# Reading a nanobody interface, edit by edit

The starting design is a nanobody of 120 residues that sits against a largely helical surface of its target, an asparaginase/glutaminase C-terminal domain-containing protein from a Chloroflexota bacterium.

Starting design: QVQLQESGGGLVQPGGSLRLSCAASGSISNVLAMGWYRQTPGNQRELVATILSSGMIRYADSLKGRFTISRENAENTVYLQMNSLKPEDTAIYYCKYFILVDDDSLPQYWGQGTQVTVSS

Target: MSNHDTLPRVDIVYAYGGSDRLLIDAVRENRSDGMVMSGFGSGTFPPIMLEAGSDSIKEGMAVVLASRSTAGRIVSTPKTSKLGFVVADNLHPQKARILLMLSLTLTSDVVVIQEFFDEF

The two are predicted to dock like this:
């Protein structure tokens, strides 16, 4: 982001039993700069949420996978990595949102954003 | 209210060096990032360098390692060492701090700016 007076918009969407893609699609249609998807405590996500997140990435949104559990970890997989997701490891979704907002003021490169999360 | 003050600007000949510093009024905590931006007349402020609390650093690509950002952790002071200065580096240089509040907001604070003029 080149506008130094406003921070990039980053929204949080939580997974729950029976989740669909409605909220993720709304975030994408609102043209948010980024999104944090908060998975189950196990670090997993409903497949439909990952599909919606992937669609958001294809449209240029930065998407971070985080866990709602302070003890849980989000581990990168070959599939999530190839789709362009950033993984927040053990950052709580609220802090992951803040770090993503900061990261987007500095770069749009998902590889660099992942490095910021890896070193945080 | 956080107030930031830059110092170290001035007039220097091409090829010269300057060291900018930025100090906060009073005590501040939870600084996630500190950085330097610059602005020429008629243009928006552009990133020069940012250092994150993790220690990661992001420089503008155009600087080619001529500038070095550093910090004093105990006092939340940020420095910019500027070497091999060129006339195109002439600008007002601003420091910027990103403060984490309650894990859910990231207010930004700017200094008042210090003029750097590179002229023979």
């Amino acid at each position: 982001m080149s506008n130094h007076d406003t921070l990039p918009r980053v929204d949080i969407v939580y997974a729950y039993g029976g989740s669909d893609r409605l909220l993720i699609d709304a975030v994408r249609e609102n043209r948010s700069d980024g999104m944090v998807m908060s998975g189950f405590g196990s670090g997993t996500f409903p497949p439909i949420m990952l599909e919606a997140g992937s669609d958001s990435i294809k449209e240029g949104m930065a998407v971070v996978l985080a866990s709602r559990s302070t003890a849980g970890r989000i581990v990168s997989t070959p599939k999530t990595s190839k789709l362009g997701f950033v993984v927040a490891d053990n950052l709580h979704p609220q802090k992951a949102r803040i770090l993503l907002m900061l990261s987007l003021t500095l770069t749009s490169d998902v590889v660099v954003i992942q490095e910021f999360f890896d070193e945080f | 209210q956080v107030q930031l003050q830059e110092s170290g600007g001035g007039l220097v000949q091409p090829g010269g060096s300057l060291r900018l510093s930025c100090a906060a009024s009073g005590s501040i905590s939870n600084v996630l990032a500190m950085g330097w931006y610059r602005q020429t007349p008629g243009n928006q402020r552009e990133l020069v360098a940012t250092i994150l609390s993790s220690g990661m650093i992001r420089y503008a690509d155009s600087l080619k390692g001529r500038f070095t950002i550093s910090r004093e952790n105990a006092e939340n002071t940020v420095y910019l060492q500027m070497n091999s200065l060129k006339p195109e580096d002439t600008a007002i240089y601003y420091c910027k701090y990103f403060i984490l509040v309650d894990d859910d907001s990231l207010p930004q604070y700017w200094g008042q700016g210090t003029q750097v003029t590179v002229s023979s």

Numbering is sequential along each chain and follows no antibody scheme. All three binding loops, CDR1, CDR2 and CDR3, meet a hydrophobic patch that includes target Ile98, Leu102, Leu106, Phe116 and Phe120. Binder Lys96 and Trp110 reach His4 near the target's N-terminus. Every structure and every change in binding described here is a computed prediction, not a measurement.

## CDR3 and the loops near target Phe120

Q: Binder Ser105, in CDR3, only grazes target Ile98. What does S105I do?

A: Predicted binding is greatly reduced, and the starting design stays. The edited binder cannot be placed reliably on the target, so there are no contacts to explain the loss.

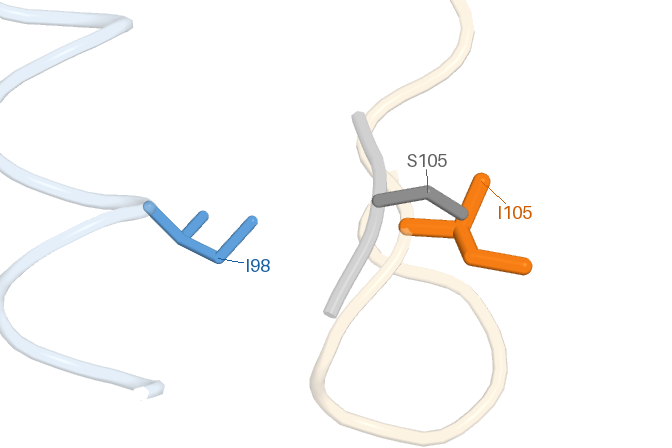
The S105I edit beside target Ile98, with the old side chain in gray, the new one in orange and the target in blue. In every panel, a dashed line is a polar contact in that particular model; a bond that most other predictions lack is treated as absent in the text.

Q: Binder Leu100 rests on target Ile98, while binder Asp103 brushes target Gln94, Lys95 and Ile98. How does L100I/D103R fare?

A: It brings a large predicted loss and is dropped. No dependable pose emerges. An arginine near target Lys95 might be repelled, but the effects of the two edits cannot be separated.

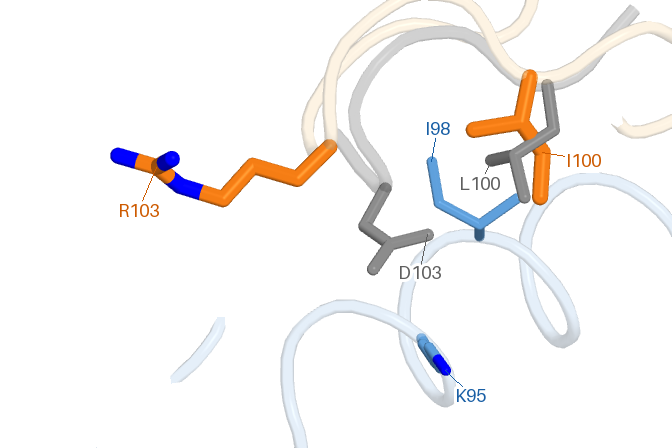
The L100I/D103R edits with target Lys95 and Ile98.

Q: Target Phe120 touches binder Leu32 in CDR1 and, faintly, binder Ser53 in CDR2. What follows from L32V/S53P?

A: The pair is predicted to destabilize the complex severely and is not kept. The binder's placement is again uncertain. Valine shortens a side chain's reach and proline restricts the backbone, so either could be responsible.

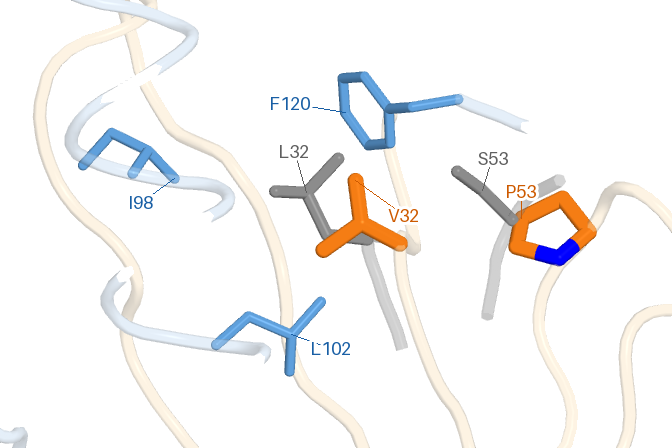
The L32V/S53P edits with target Ile98, Leu102 and Phe120.

Q: Binder Leu100 lies on target Ile98, and binder Asp103 skims target Gln94, Lys95 and Ile98. What if both become glutamate, in L100E/D103E?

A: Predicted binding is improved, and this becomes the best design so far. Glu100 keeps the Ile98 contact and forms a salt bridge with target Lys95, which Glu103 also leans against. Elsewhere, binder Ser54 meets target Glu119. Glutamate probably suits this spot because its methylene groups can lie against a hydrophobic neighbour while its charged tip reaches the lysine, though neither edit is tested alone.

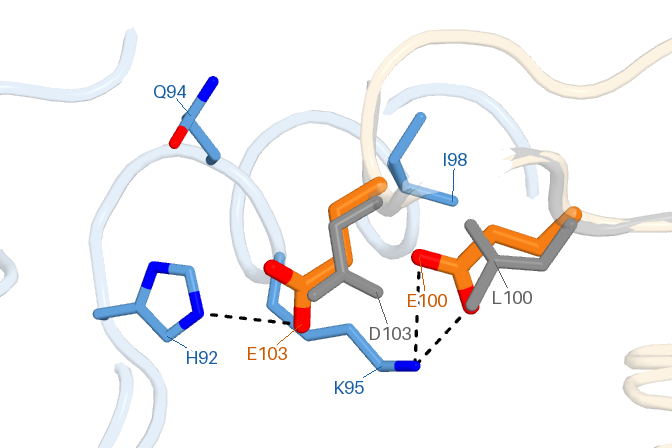
The L100E/D103E edits with target His92, Gln94, Lys95 and Ile98.

## CDR2 and the hydrophobic patch

Q: Binder Arg58, in CDR2, contacts target Leu106. With both glutamates in place, what does R58Y do?

A: It gives a predicted gain and joins the best design so far. Tyr58 covers target Leu106, Thr107, Val112 and Phe116. Binder Leu32 also reaches target Leu102, and binder Ser54 reaches target Phe120. A broad aromatic ring plausibly matches this mostly nonpolar surface better than a flexible, charged arginine.

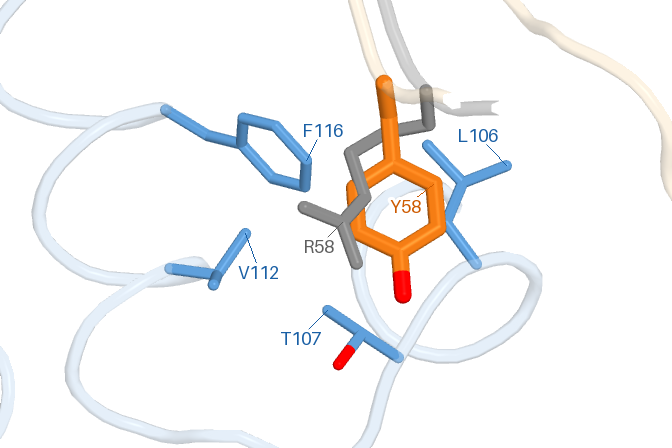
The R58Y edit with target Leu106, Thr107, Val112 and Phe116.

Q: Binder Ser54 now touches target Phe120, and binder Phe98 sits against target Leu102 and Thr105. What comes of S54T/F98W?

A: Predicted binding is essentially unchanged, so neither edit is kept. Thr54 adds target Glu119 and Trp98 adds target Leu106, while binder Gln108 loses a hydrogen bond to the backbone of target Asp5. Touching more of the target need not bring a predicted gain.

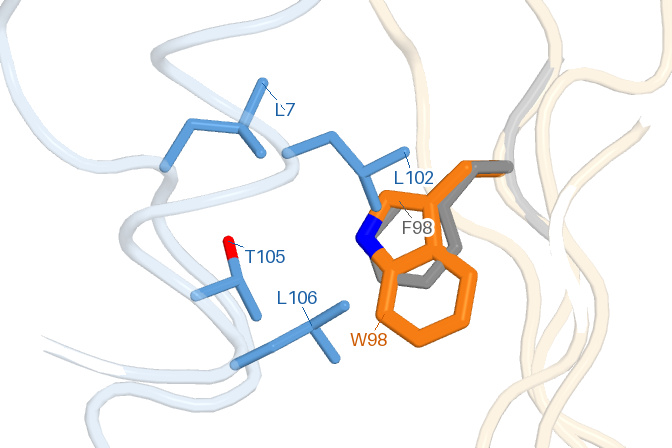
The F98W edit with target Leu7, Leu102, Thr105 and Leu106.

Q: The binder has its own Leu106, in CDR3, nestled among target Leu7, Ile98 and Leu102. What happens with L106K?

A: A large predicted loss follows, and leucine stays. The lysine finds no lasting contact and the binder shifts. New contacts appear, including a salt bridge from binder Arg45 to target Asp5, but binder Leu32 and Leu52 leave target Leu102, and binder Ser54 leaves target Phe120. The likely cause is the cost of burying a charge among hydrophobic side chains.

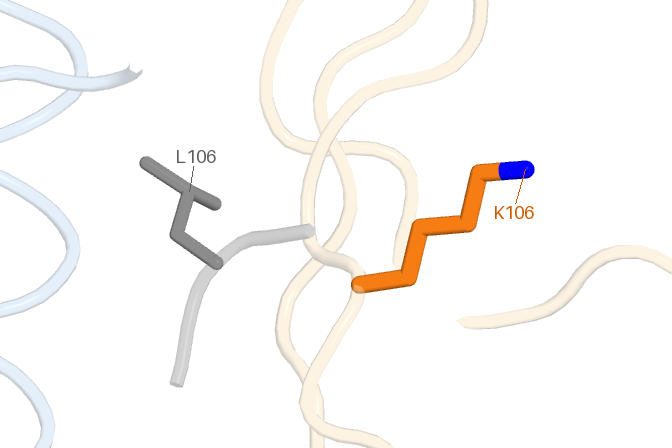
The L106K edit, with the old binder laid onto the new pose and no target residue near enough to draw.

Q: Binder Ala33, in CDR1, lies against target Leu102. How does the design respond to A33V?

A: Predicted binding is sharply reduced, and the edit is discarded. Val33 still touches Leu102, but binder Leu52, Ser54 and Tyr58 lose target Leu102, Phe120 and Thr107, respectively. The extra bulk seems to wedge CDR2 away from its partners.

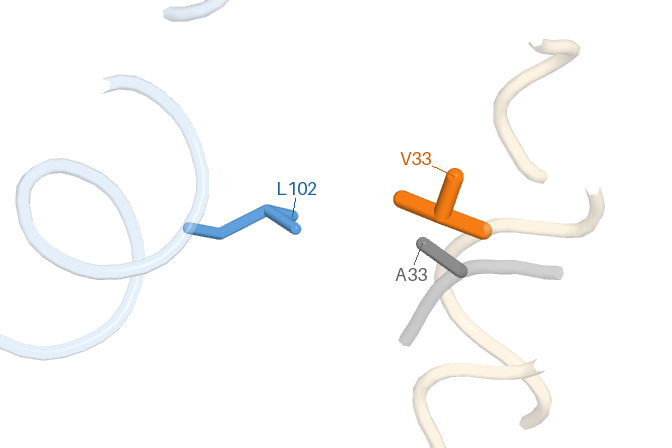
The A33V edit with target Leu102.

Q: Binder Tyr58 spans target Leu106, Thr107, Val112 and Phe116. What is the effect of Y58I?

A: The edit is predicted to destabilize the complex, so tyrosine remains. Ile58 holds only Phe116. Binder Leu106 gains target Met101, but binder Leu32 and Leu52 lose target Leu102, and binder Ser54 loses target Phe120. Hydrophobicity without the ring's reach appears insufficient here.

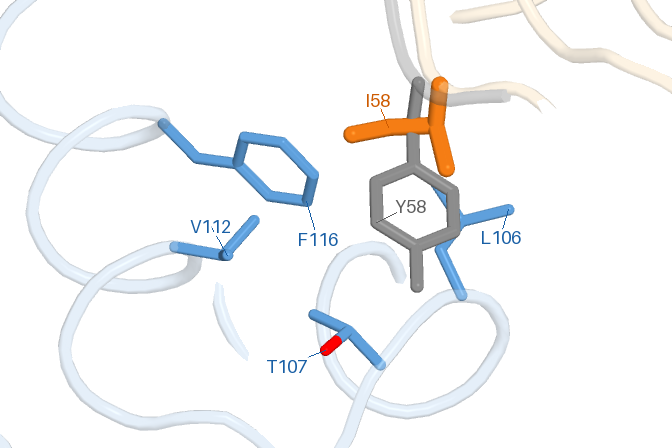
The Y58I edit with target Leu106, Thr107, Val112 and Phe116.

## Around target Lys95, Leu102 and Phe120

Q: Binder Ser54 meets target Phe120, while binder Glu100 lies on target Ile98 and pairs with target Lys95. What does S54A/E100N do?

A: The result is a predicted loss, and the pair is set aside. Ala54 keeps Phe120 and binder Leu106 gains target Met101, but Asn100 only skims Lys95 and Ile98. The missing salt bridge is the likeliest reason, although the alanine may contribute.

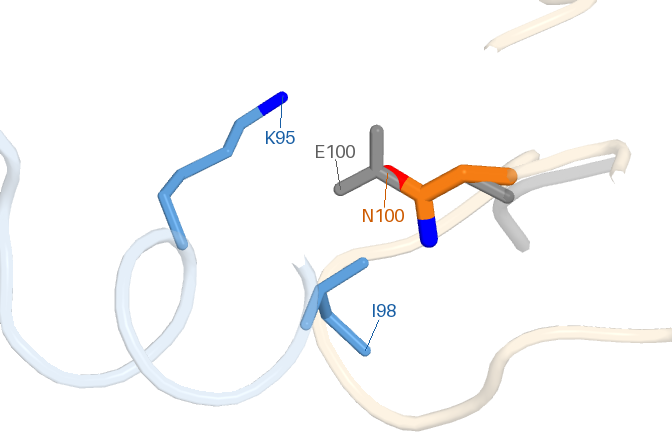
The E100N edit with target Lys95 and Ile98.

Q: What does S54T do alone, where the binder's serine touches target Phe120?

A: It leaves predicted binding about the same, and serine stays. Thr54 contacts target Glu119 as well as Phe120, so the added methyl group seems to fit without contributing much.

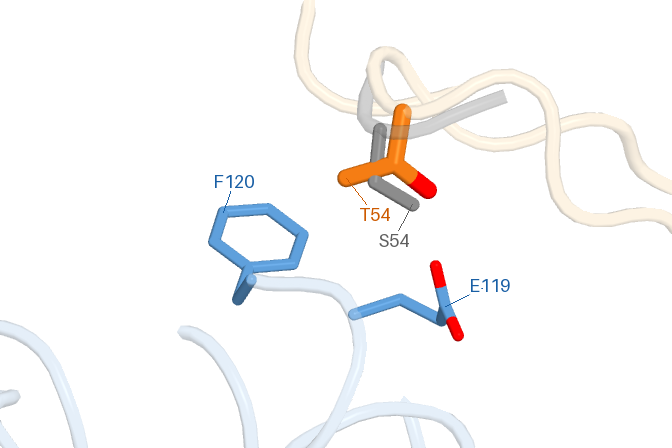
The S54T edit with target Glu119 and Phe120.

Q: Binder Ser105 grazes target Ile98, and binder Leu106 fits against target Leu7, Ile98 and Leu102. How does S105V/L106F turn out?

A: Predicted binding is greatly reduced, and both edits are dropped. Val105 has no stable partner, and Phe106 retains only Ile98. Binder Phe98 gains target Leu7, but binder Leu32 loses target Leu102 and Phe120, and binder Glu100 no longer lies against target Lys95. The ring may fit poorly in leucine's space, though valine could also disturb the loop.

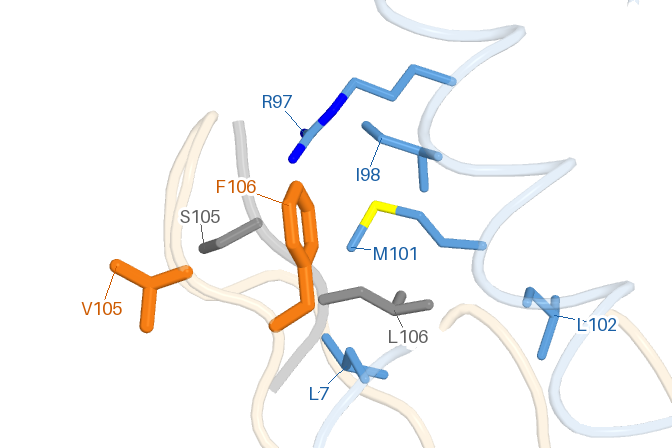
The S105V/L106F edits with target Leu7, Arg97, Ile98, Met101 and Leu102.

Q: Binder Phe98 rests on target Leu102 and Thr105. What about F98W by itself?

A: There is no clear predicted gain or loss, and phenylalanine is retained. Trp98 keeps those contacts and extends to target Leu106, suggesting room for either aromatic side chain.

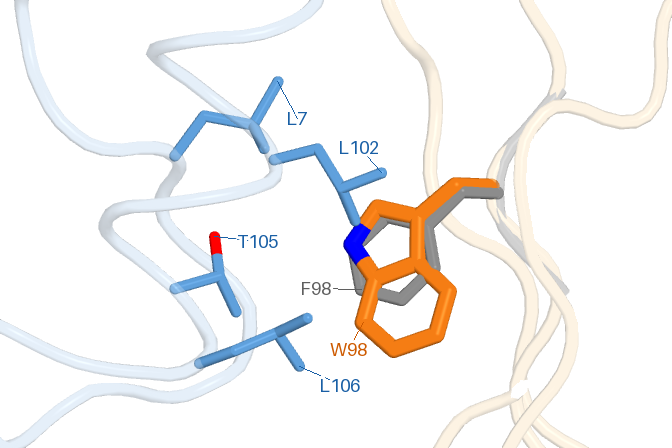
The F98W edit with target Leu7, Leu102, Thr105 and Leu106.

## Across the three binding loops

Q: Binder Ser29, in CDR1, makes no persistent contact with the target. What does S29T change?

A: Predicted binding is practically unchanged, and the edit is not carried forward. Thr29 has no steady partner either, which probably explains the indifference.

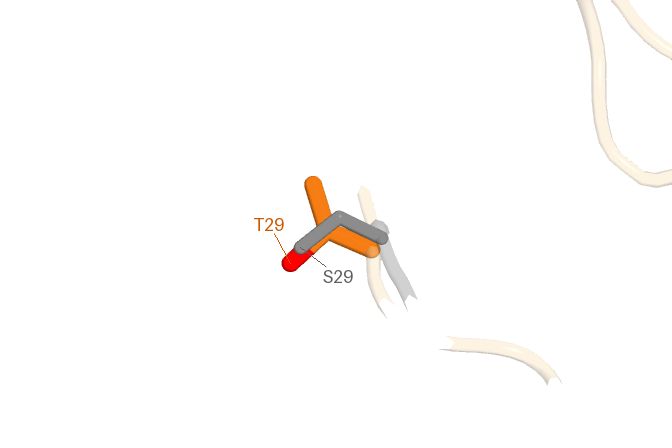
The S29T edit, with no target residue near enough to draw.

Q: Binder Tyr58 covers target Leu106, Thr107, Val112 and Phe116, while binder Leu106 meets target Leu7, Ile98 and Leu102. What results from Y58W/L106Y?

A: The pair is predicted to destabilize the complex strongly and is rejected. Trp58 keeps the old contacts and adds a hydrogen bond to the backbone of target Leu106, whereas Tyr106 holds only Ile98. As with S105V/L106F, binder Phe98 gains target Leu7, binder Leu32 loses its partners, and binder Glu100 slips off target Lys95. That shared pattern points toward the ring at binder position 106, without isolating it.

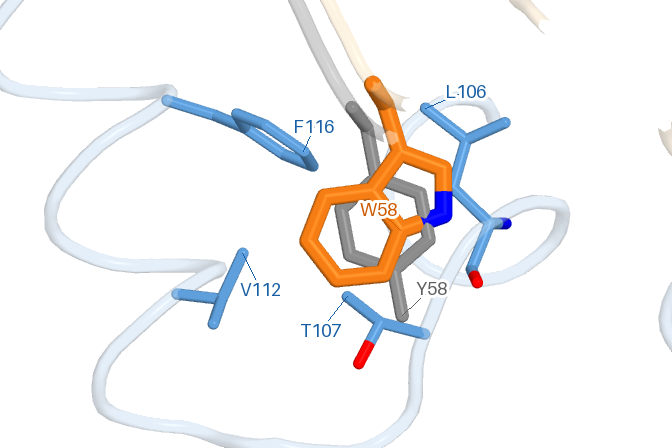
The Y58W edit with target Leu106, Thr107, Val112 and Phe116.

Q: Binder Ser105 sits just within reach of target Ile98. How does S105T fare?

A: Predicted binding holds roughly steady, so serine remains. Thr105 touches Ile98 just as lightly, and binder Asp104 gains a hydrogen bond to target Gln94. Threonine branches as isoleucine does, so the earlier loss with S105I may reflect greater size or the missing hydroxyl.

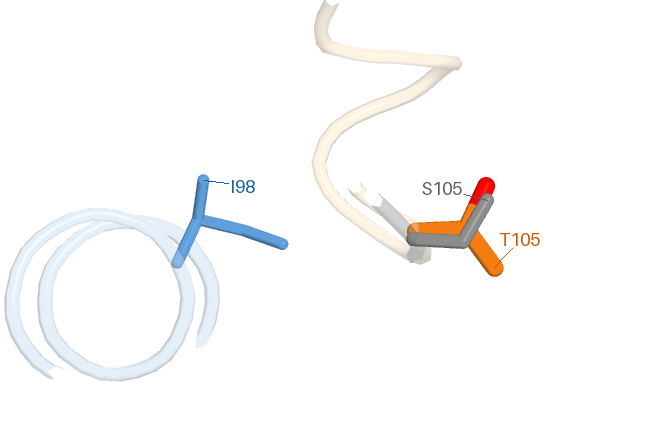
The S105T edit with target Ile98.

Q: What happens when Y58S replaces the binder ring lying across target Leu106, Thr107, Val112 and Phe116?

A: Predicted binding is reduced, and Tyr58 is kept. Ser58 reaches only target Leu106, and binder Ser54 loses target Phe120. Like isoleucine, serine appears to leave too much of this surface uncovered.

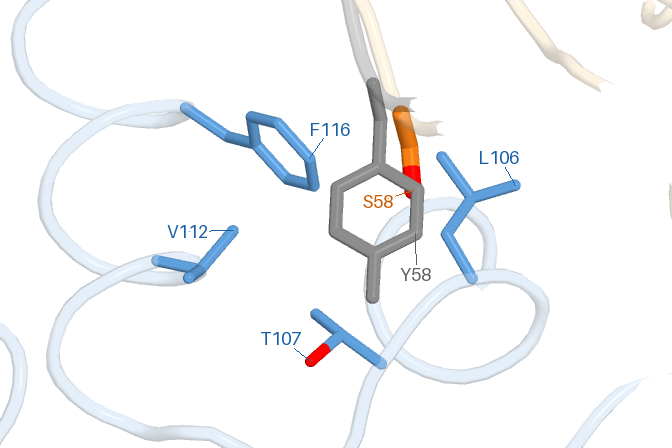
The Y58S edit with target Leu106, Thr107, Val112 and Phe116.

Q: Binder Thr50, in CDR2, touches target Leu106. What is the effect of T50N?

A: The design shows little predicted change and is not adopted. Asn50 preserves the contact, which may be all this position needs. Binder Glu103 loses a hydrogen bond to target His92, with no evident overall cost.

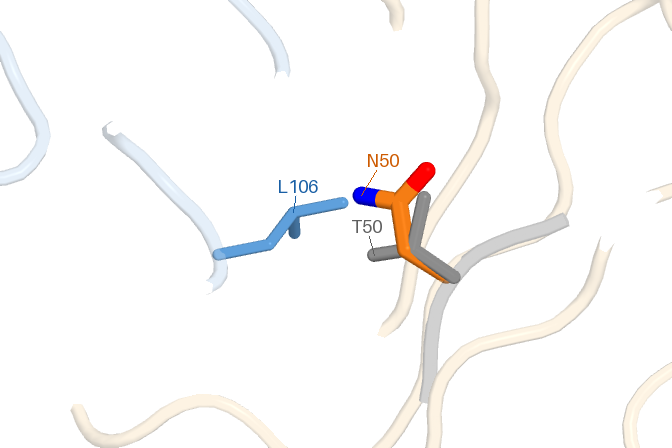
The T50N edit with target Leu106.

Q: Binder Leu32 contacts target Leu102 and Phe120. Where does L32F lead?

A: Predicted binding is about unchanged, and leucine stays. Phe32 adds target Ile98 and Leu99, and binder Glu103 forms a salt bridge with target Lys95. The contacts do not explain why no gain follows.

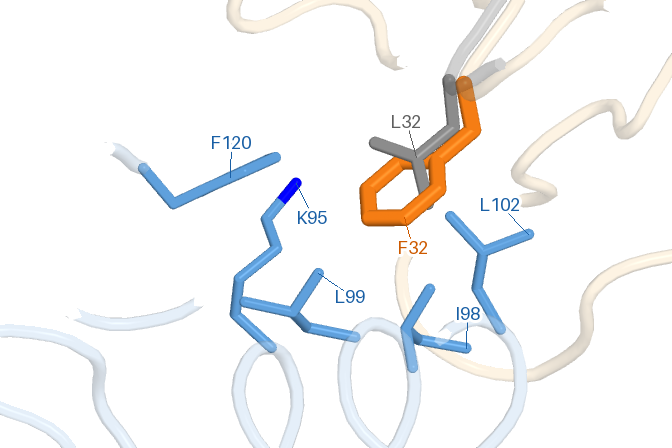
The L32F edit with target Lys95, Ile98, Leu99, Leu102 and Phe120.

## The whole interface

The best design overall carries R58Y/L100E/D103E. Its predicted binding is greatly improved over the start, and its interface is modelled with confidence.

Final design: QVQLQESGGGLVQPGGSLRLSCAASGSISNVLAMGWYRQTPGNQRELVATILSSGMIYYADSLKGRFTISRENAENTVYLQMNSLKPEDTAIYYCKYFIEVDEDSLPQYWGQGTQVTVSS

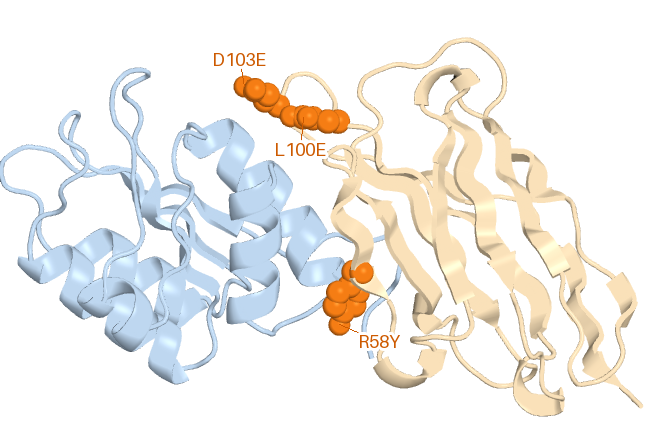
The final complex, with the target in pale blue, the binder in pale orange and the side chains changed from the start as orange spheres.

The predictions favor a closely fitted hydrophobic centre. That means leucine at binder position 106, against target Leu7, Ile98 and Leu102, and a small alanine at binder position 33. Beside this centre, they favor tyrosine at binder position 58, spread over target Leu106, Thr107, Val112 and Phe116. They also favor glutamates at binder positions 100 and 103, supported as a pair, next to target Lys95.

Larger aromatics at binder positions 32 and 98, threonine at 29, 54 or 105, and asparagine at 50 are tolerated without predicted benefit. The predictions argue against lysine at binder position 106 and probably aromatic rings there, valine at 33, isoleucine at 105, and smaller, nonaromatic side chains at 58. They also disfavor the pairs L32V/S53P, L100I/D103R and S54A/E100N, the last two of which remove negative charge near target Lys95.